# Nanobody mutants against a DUF4327 protein

The target was the DUF4327 domain-containing protein from Candidatus Atelocyanobacterium thalassa.

Target sequence: MTKQLTHPMMKFQRKVSLLVESKVLKPSDSIWKLALLYDNEWSYWKKELLDFGFVMQDPVSEVLLVEAWDEE

Starting nanobody (VHH), numbered sequentially along the chain: EVQLVESGGGLVQPGGSLRLSCAASGVTISDYSTGWFRQAPGKGREFVATHSIISGTDRTNYADSVKGRFTISRDNAGNSVYLQMNSLRAEDTAVYYCLFRRLRPSRRPGENQYWGQGTQVTVSS

Structure prediction before any mutation:
């Protein structure tokens, strides 16, 4: 899909991208590190990441490489 | 059926080189981010390297521990991914797995990523 309405995961992905740009995260850091940065919202984003097939040991860069988030 | 088969592992002395290959069947690798992870005994899987194409530009990413020594590459025509490993050290000893992760993941279980069976790399004098 070449264009879609703003998916919640795209907003999450953009925030992660900004953290990498600002050097708060390295692309090689594991997704676990996001838990420390998101506090109260983390349980929601963790569930979404798991639903889309990520594990917490994946590097943050894998999230940043997603081109589109496909709803069923 | 999707299959990823790694090869090229073995026993090598410190300072030596190996080239790992991952041959894919049942998928077109241009739809995927591709990469390598490794697992030493008693440890979890550790990210090593990834390669993807974003907006027509190749993008690679490496774990700090391998940066400058390892190089990931891919051959779309041969549907294969490679990891050139130079200046090998004892701490590089692990089973190396290739990974294909869909650039457009969905919520369907079992469709977003595929793992190979692994190839053993042992760095010992």
């Amino acid at each position: 899909m070449t264009k879609q309405l703003t998916h919640p995961m795209m907003k999450f992905q953009r925030k992660v991208s900004l953290l990498v740009e600002s050097k708060v995260l390295k692309p090689s850091d594991s997704i676990w590190k996001l838990a420390l940065l998101y506090d109260n919202e983390w349980s929601y984003w963790k569930k979404e990441l798991l639903d889309f097939g990520f594990v917490m040991q994946d590097p943050v860069s894998e999230v940043l490489l997603v081109e589109a988030w496909d709803e069923e | 059926e999707v299959q990823l088969v790694e090869s090229g592992g073995g026993l090598v002395q410190p300072g030596g080189s190996l080239r790992l290959s991952c041959a894919a069947s049942g998928v077109t690798i241009s739809d995927y981010s591709t990469g390598w992870f490794r697992q030493a005994p008693g440890k979890g899987r550790e990210f090593v390297a990834t390669h993807s194409i974003i907006s027509g530009t190749d993008r690679t990413n490496y774990a700090d521990s391998v940066k400058g020594r390892f190089t990931i590459s891919r051959d779309n025509a041969g549907n294969s991914v490679y990891l050139q490993m130079n200046s090998l050290r004892a701490e590089d000893t692990a089973v190396y797995y290739c990974l294909f992760r869909r650039l457009r993941p969905s919520r369907r279980p079992g469709e977003n990523q595929y793992w190979g069976q692994g190839t053993q790399v042992t760095v010992s004098s």

All structures and outcomes below were predicted computationally, and none was verified by measurement.

## 1. S33D+R104F+N112A

The mutant modeled here was S33D+R104F+N112A, and it appeared to impair binding severely. No reliable pose was found. In the starting design, binder S33 had hydrogen-bonded to target E62, binder R104 had formed a salt bridge with target E67, and binder N112 had bonded to the target F52 backbone. Adding an acid and removing a base probably suited this acidic surface poorly. The starting design remained the reference.

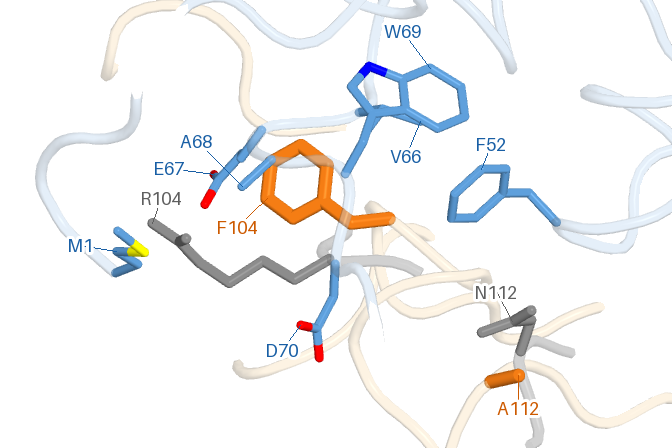
R104F+N112A overlaid on the reference pose, with old side chains gray, new ones orange and target residues, including F52, E67 and A68, blue. Each close-up shows one of several predicted models, with close polar atoms joined by dashes; the description keeps to bonds found in a majority of the models.

## 2. S33N+T50N+Q113H

With S33N+T50N+Q113H, the predicted association with the target improved. Binder T50 had only grazed the target, whereas N50 hydrogen-bonded to target S61 and E62 and lay against L65, plausibly because its amide reached farther. Binder N33 traded the serine's bond to target E62 for a backbone bond and packing at target L65, which binder R59 now also met. Binder position 113 stayed peripheral. This mutant became the reference.

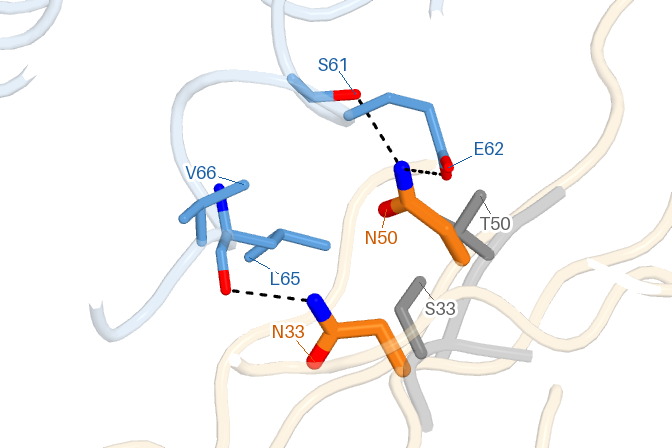
T50N+S33N with target S61, E62, L65 and V66.

## 3. N33Y+P105V

N33Y+P105V made the nanobody bind far worse in the prediction. Binder Y33 still rested on target L65 but lacked the asparagine's hydrogen bond, and binder N50 and R59 lost their packing there. Binder V105 kept the proline's contacts with target F52, V66, W69 and D70 and added a backbone bond to A68. Thinner coverage of target L65 may have outweighed that addition.

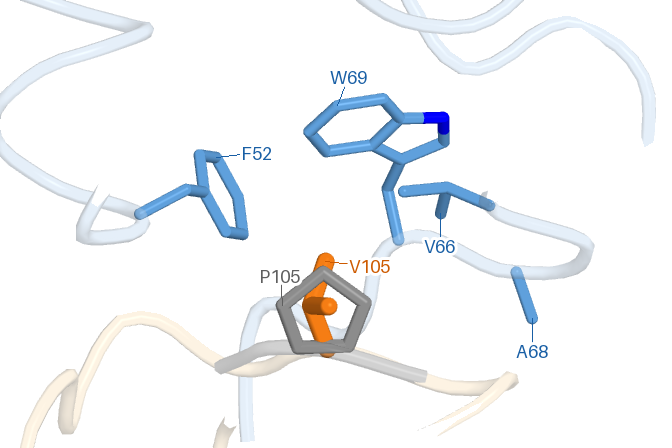
P105V with target F52, V66, A68 and W69.

## 4. N33L+L103T+P105I

On evaluation, N33L+L103T+P105I was predicted to bind more weakly than the reference. Binder L33 packed against target E62 and L65, but its side chain could not hydrogen-bond. Binder T103 preserved the leucine's contacts, and I105 additionally reached target F54 and the A68 backbone. Binder N50 and S106 lost packing, so the larger side chain at 105 may have fitted at a cost elsewhere.

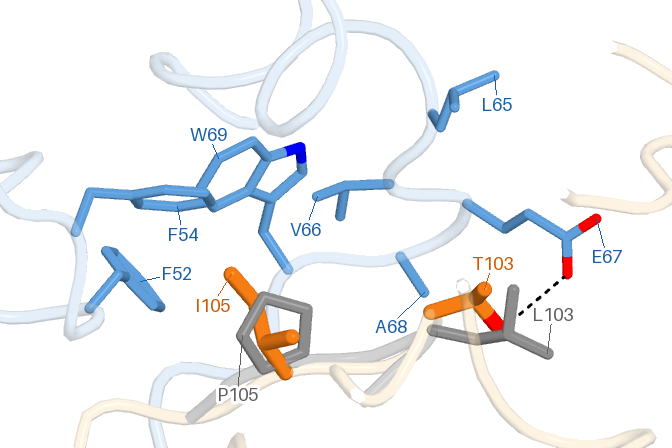
P105I+L103T with target F52, F54 and L65 through W69.

## 5. N50Y+S106Y

For predicted binding, N50Y+S106Y was strongly unfavorable. The mutant could not be placed with confidence. Binder N50 had hydrogen-bonded to target S61 and E62, and binder S106 had sat against target D70. One or both sites may have lacked room for an aromatic ring.

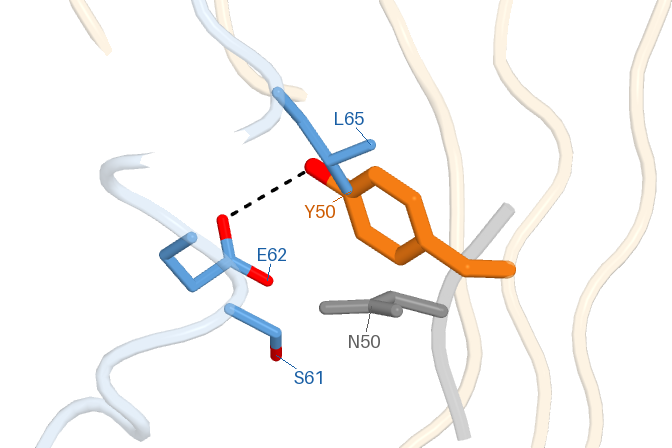
N50Y with target S61, E62 and L65.

## 6. N50S+S55R+R101H

When modeled, N50S+S55R+R101H appeared to weaken binding greatly, and its pose was uncertain. Binder R101 had formed salt bridges with target D58 and E62, bonded to the G53 backbone and leaned on F54. A shorter, mostly neutral histidine was unlikely to do all that. The mutant also replaced binder N50's amide and the marginal S55, so the cause was not isolated.

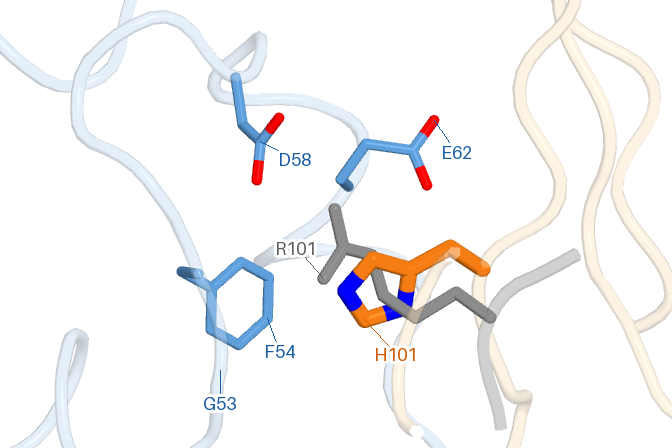
R101H with target G53, F54, D58 and E62.

## 7. R59F+R107Y+H113T

With R59F+R107Y+H113T, the modeled association deteriorated sharply, and no dependable pose emerged. Binder R107 had paired with target E48, D51 and E71, an acidic cluster whose charge tyrosine could not offset. That seemed the likeliest loss, although binder R59 had also covered target L65. Binder H113 had contributed little contact.

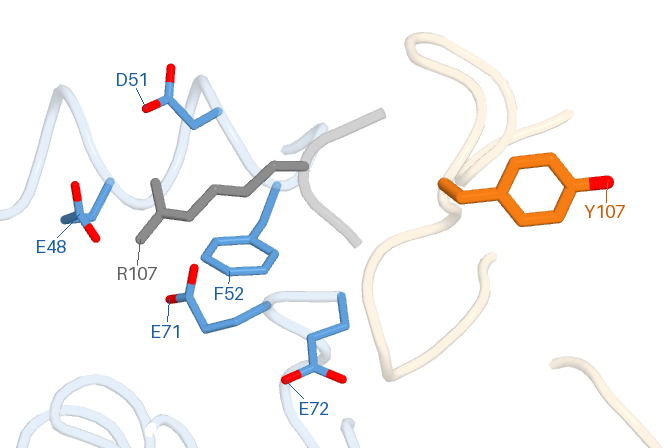
R107Y overlaid on the reference pose, with target E48, D51, F52 and E71.

## 8. R104G+R107T

R104G+R107T made predicted binding much worse. Binder T107 had no stable contact in place of the arginine's salt bridges, and binder position 104 moved from target A68 to the F52 backbone. The whole pose shifted, separating binder N33 from target L65 and binder F37 from target P59. The arginines probably helped hold CDR3 in position.

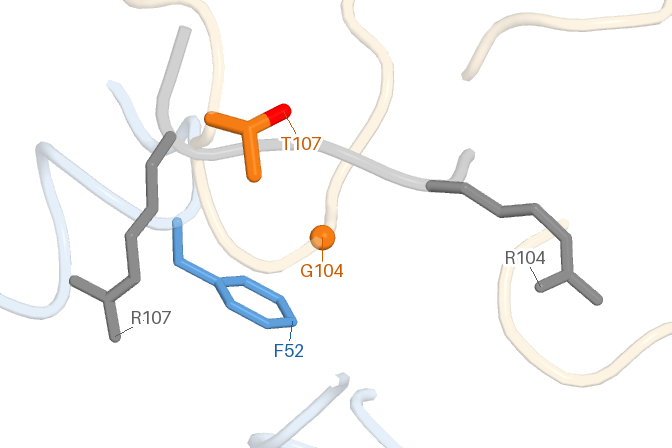
R107T+R104G near target F52, with the reference overlaid on the mutant's pose.

## 9. S52T+I53V+R108K

S52T+I53V+R108K was computed to bind more strongly than the reference. Binder T52 lay against target L65 as the serine had, and its extra methyl group may have suited the leucine. Binder positions 53 and 108 still made little or no contact, while binder N33 switched its hydrogen bond from the target L65 backbone to E62. These small changes did not clearly explain the gain. The mutant became the reference.

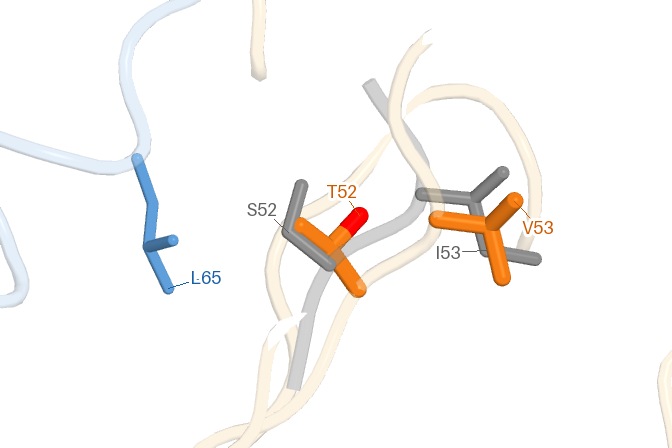
S52T+I53V with target L65.

## 10. L99M+L103F+R107Q

The predicted effect of L99M+L103F+R107Q on binding was highly unfavorable. The pose was unresolved. Glutamine at binder position 107 kept polarity but removed the charge facing target E48, D51 and E71. Phenylalanine might also have disturbed binder L103's backbone pairing with target E67 and A68, whereas binder L99 had hardly reached the target.

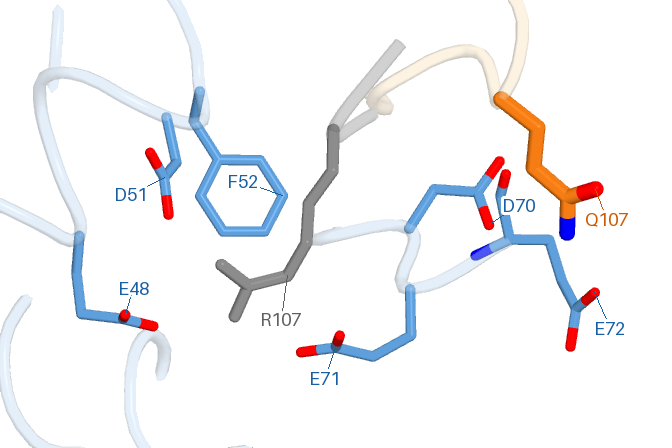
R107Q overlaid on the reference pose, with target E48, D51, F52 and E71.

## 11. L103I+P109G

Modeling of L103I+P109G suggested enhanced binding. Binder I103 kept the backbone bonds to target E67 and A68 and added packing against E67. Binder P109 had made no lasting contact, but G109 bonded to the target E72 backbone, and binder S106 and R107 gained bonds to the backbone of target E72 and D70, respectively. Isoleucine's preference for extended conformations and glycine's flexibility may have lengthened the pairing, although binder R107 now lay near the like-charged target K47. This mutant became the reference.

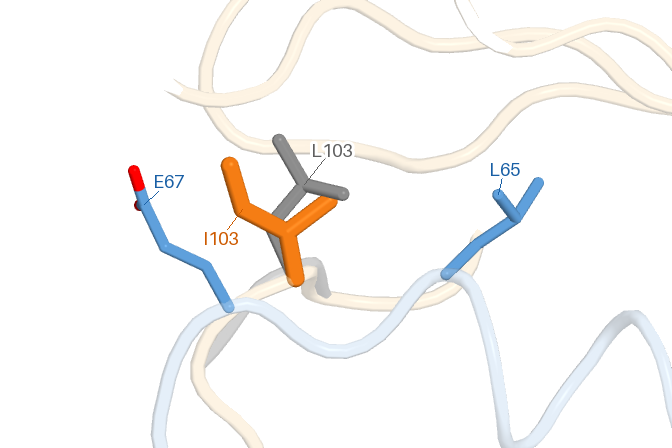
L103I with target L65 and E67.

## 12. H51Y+L99N+P105V

With H51Y+L99N+P105V, the association was predicted to deteriorate. Binder positions 51 and 99 had little or no contact before or after. Binder V105 again added a backbone bond to target A68, while binder R104 switched from target E67 to D70. Packing was lost between binder F37 and target E62 and between binder N50 and target L65, suggesting a looser fit outside CDR3.

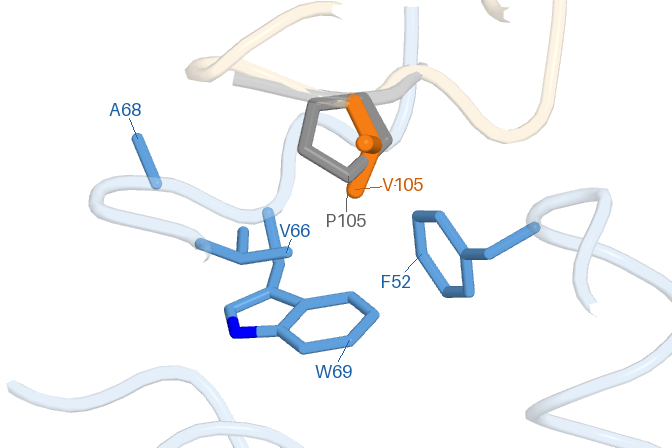
P105V beside target F52, V66, A68 and W69.

## 13. P105A+S106L+R107T

P105A+S106L+R107T made the modeled nanobody bind far worse. Binder L106 took over the proline's place on target F52 and V66, leaving binder A105 almost out of contact. Binder T107 touched target E72 but formed no salt bridges, and the shifted pose cost binder N33 its contacts. CDR3 seemed to have slipped by one residue, perhaps because leucine filled the hydrophobic site better than alanine.

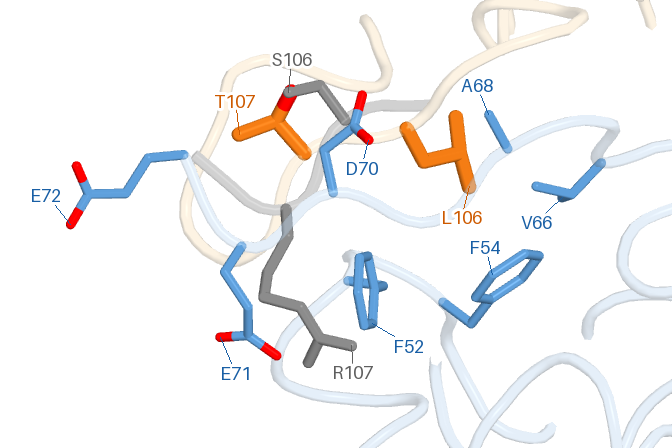
R107T+S106L near target F52, F54, V66 and E72, with the reference overlaid on the mutant's pose.

## 14. N33H+L99R+R101F

Once evaluated, N33H+L99R+R101F was expected to bind far more weakly than the reference. Binder F101 merely packed against target E62, while binder R99 took over the salt bridges to target D58 and E62. Binder H33 bonded to the target L65 backbone instead of E62, and binder F47 came away from target S28 and P59. Supplying the charge from another position apparently did not reproduce the original fit.

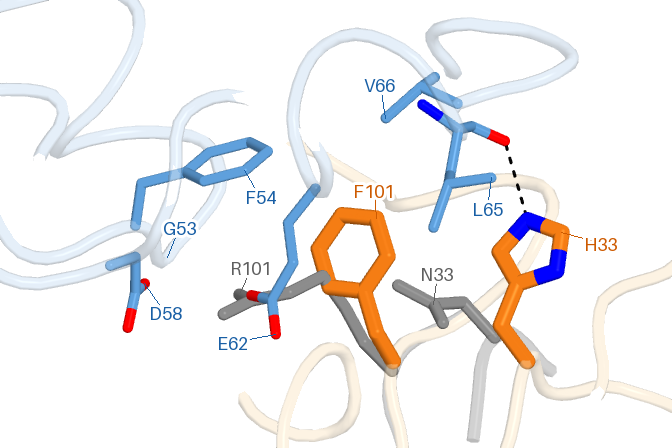
R101F+N33H with target G53, F54, D58, E62 and L65.

## 15. N33L+R104K+P105I

N33L+R104K+P105I was unfavorable for computed binding. Binder L33 lost the hydrogen bond to target E62, as did binder N50. Binder K104 stayed on target A68 but lacked the salt bridge to E67, possibly because lysine has less reach. As in mutant 4, binder I105 gained contact with target F54 without a net benefit to the mutant.

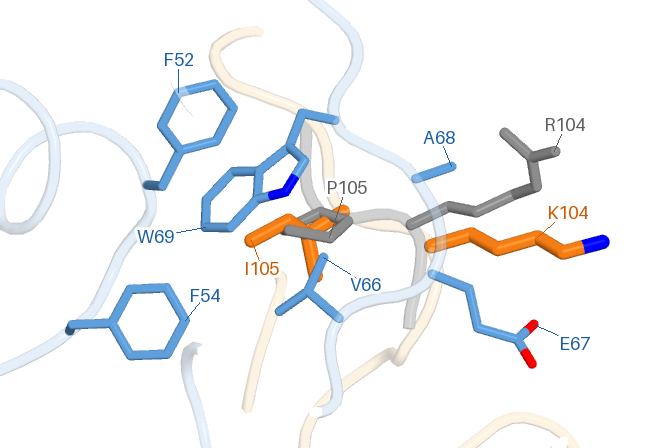
P105I+R104K with target F52, F54 and V66 through W69.

## 16. T52I+S106T+G109S

In the model, T52I+S106T+G109S appeared to impair binding heavily. Binder I52 still contacted target L65, but binder T106 and S109 both lacked the earlier bonds to the target E72 backbone. Binder K108 now met target D51, close to the positive K47. This rearrangement suggested that the loop's earlier path depended on glycine at 109, serine at 106, or both.

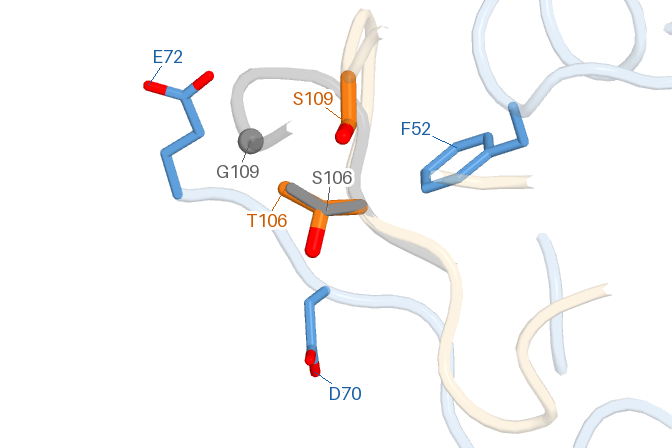
S106T+G109S with target F52, D70 and E72.

## 17. R59K+K108V

With R59K+K108V, the predicted association weakened. Binder K59 kept the contact with target L65, and binder V108 packed against target E71 and E72, which the lysine had only brushed. Binder N33 moved its bond from target E62 back to the L65 backbone, and binder F37 and S106 lost some packing. The contacts did not single out a cause.

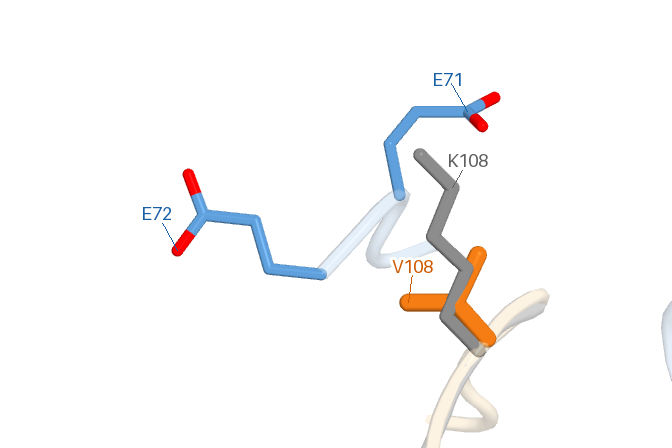
K108V with target E71 and E72.

## 18. N33R+N112I

N33R+N112I made binding much poorer in the prediction, with no trustworthy pose. Despite its complementary charge, arginine may have been too long for binder N33's site beside target E62 and L65. Isoleucine also lacked the amide with which binder N112 had bonded to the target F52 backbone.

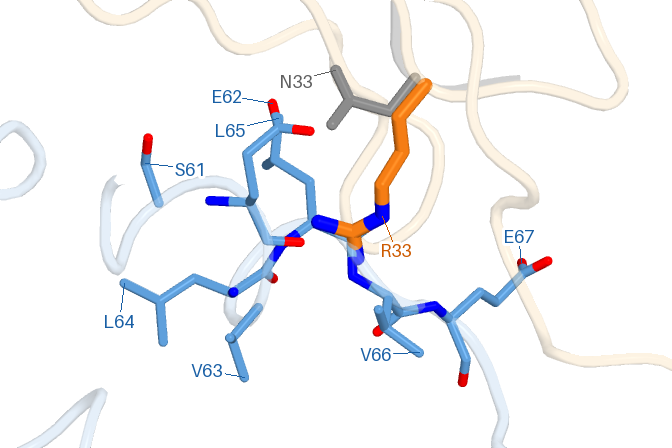
N33R overlaid on the reference pose, with target S61 through E67.

## 19. S55W+R59A+R104G

S55W+R59A+R104G was predicted to bind much more weakly than the reference. Its placement was too uncertain to assign contacts. The mutations removed the binder R59 side chain from target L65 and the binder R104 side chain from target E67 and A68. Tryptophan may also have crowded the rim, where binder S55 had just reached target E67.

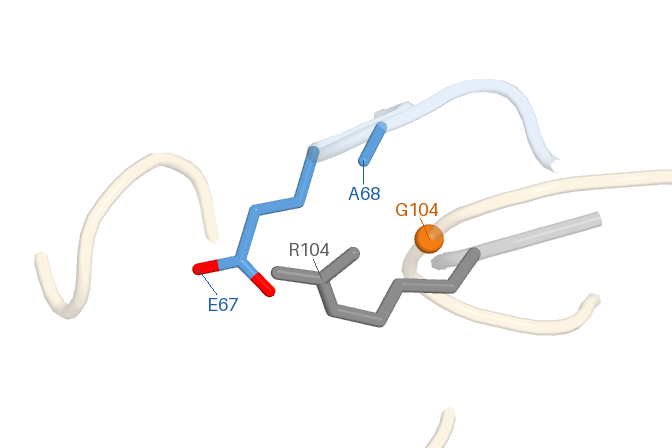
R104G overlaid on the reference pose, with target E67 and A68.

## Final design and target preferences

Mutant 11 was the best design, with a confidently modeled interface and predicted binding far better than at the start. It carried S33N+T50N+S52T+I53V+L103I+R108K+P109G+Q113H, accumulated from mutants 2, 9 and 11.

Final sequence: EVQLVESGGGLVQPGGSLRLSCAASGVTISDYNTGWFRQAPGKGREFVANHTVISGTDRTNYADSVKGRFTISRDNAGNSVYLQMNSLRAEDTAVYYCLFRRIRPSRKGGENHYWGQGTQVTVSS

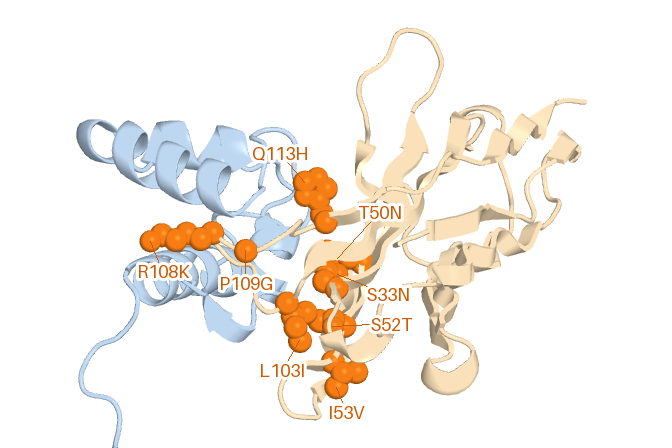
The final complex, with the target pale blue, the binder pale orange and side chains that differ from the start as orange spheres.

The predictions favored a binder that matched the target's acids with well-placed arginines and paired its CDR3 backbone with target E67 through E72. Mutations always came in groups, so preferences at single positions remained inferences.

In CDR3, the favored charges were binder R101 facing target D58 and E62, binder R104 facing target E67, and binder R107 facing target E48, D51 and E71. Binder P105 covered the hydrophobic patch of target F52, V66 and W69. A branched I103, a small S106 and a flexible G109 on the binder accompanied the extended pairing, and binder N112 offered an amide to the target F52 backbone.

Outside CDR3, the predictions favored compact amides at binder positions 33 and 50 for hydrogen bonding to target E62, with binder T52, I54 and R59 joining them around target L65. The binder's framework residues F37, F47, N61 and D64 also made contacts, but were never varied.

The predictions argued against replacing binder R101, R104, P105 or R107, placing bulky side chains at binder positions 33, 50 or 106, or accepting an extra local contact at the expense of the fit around target E62 and L65.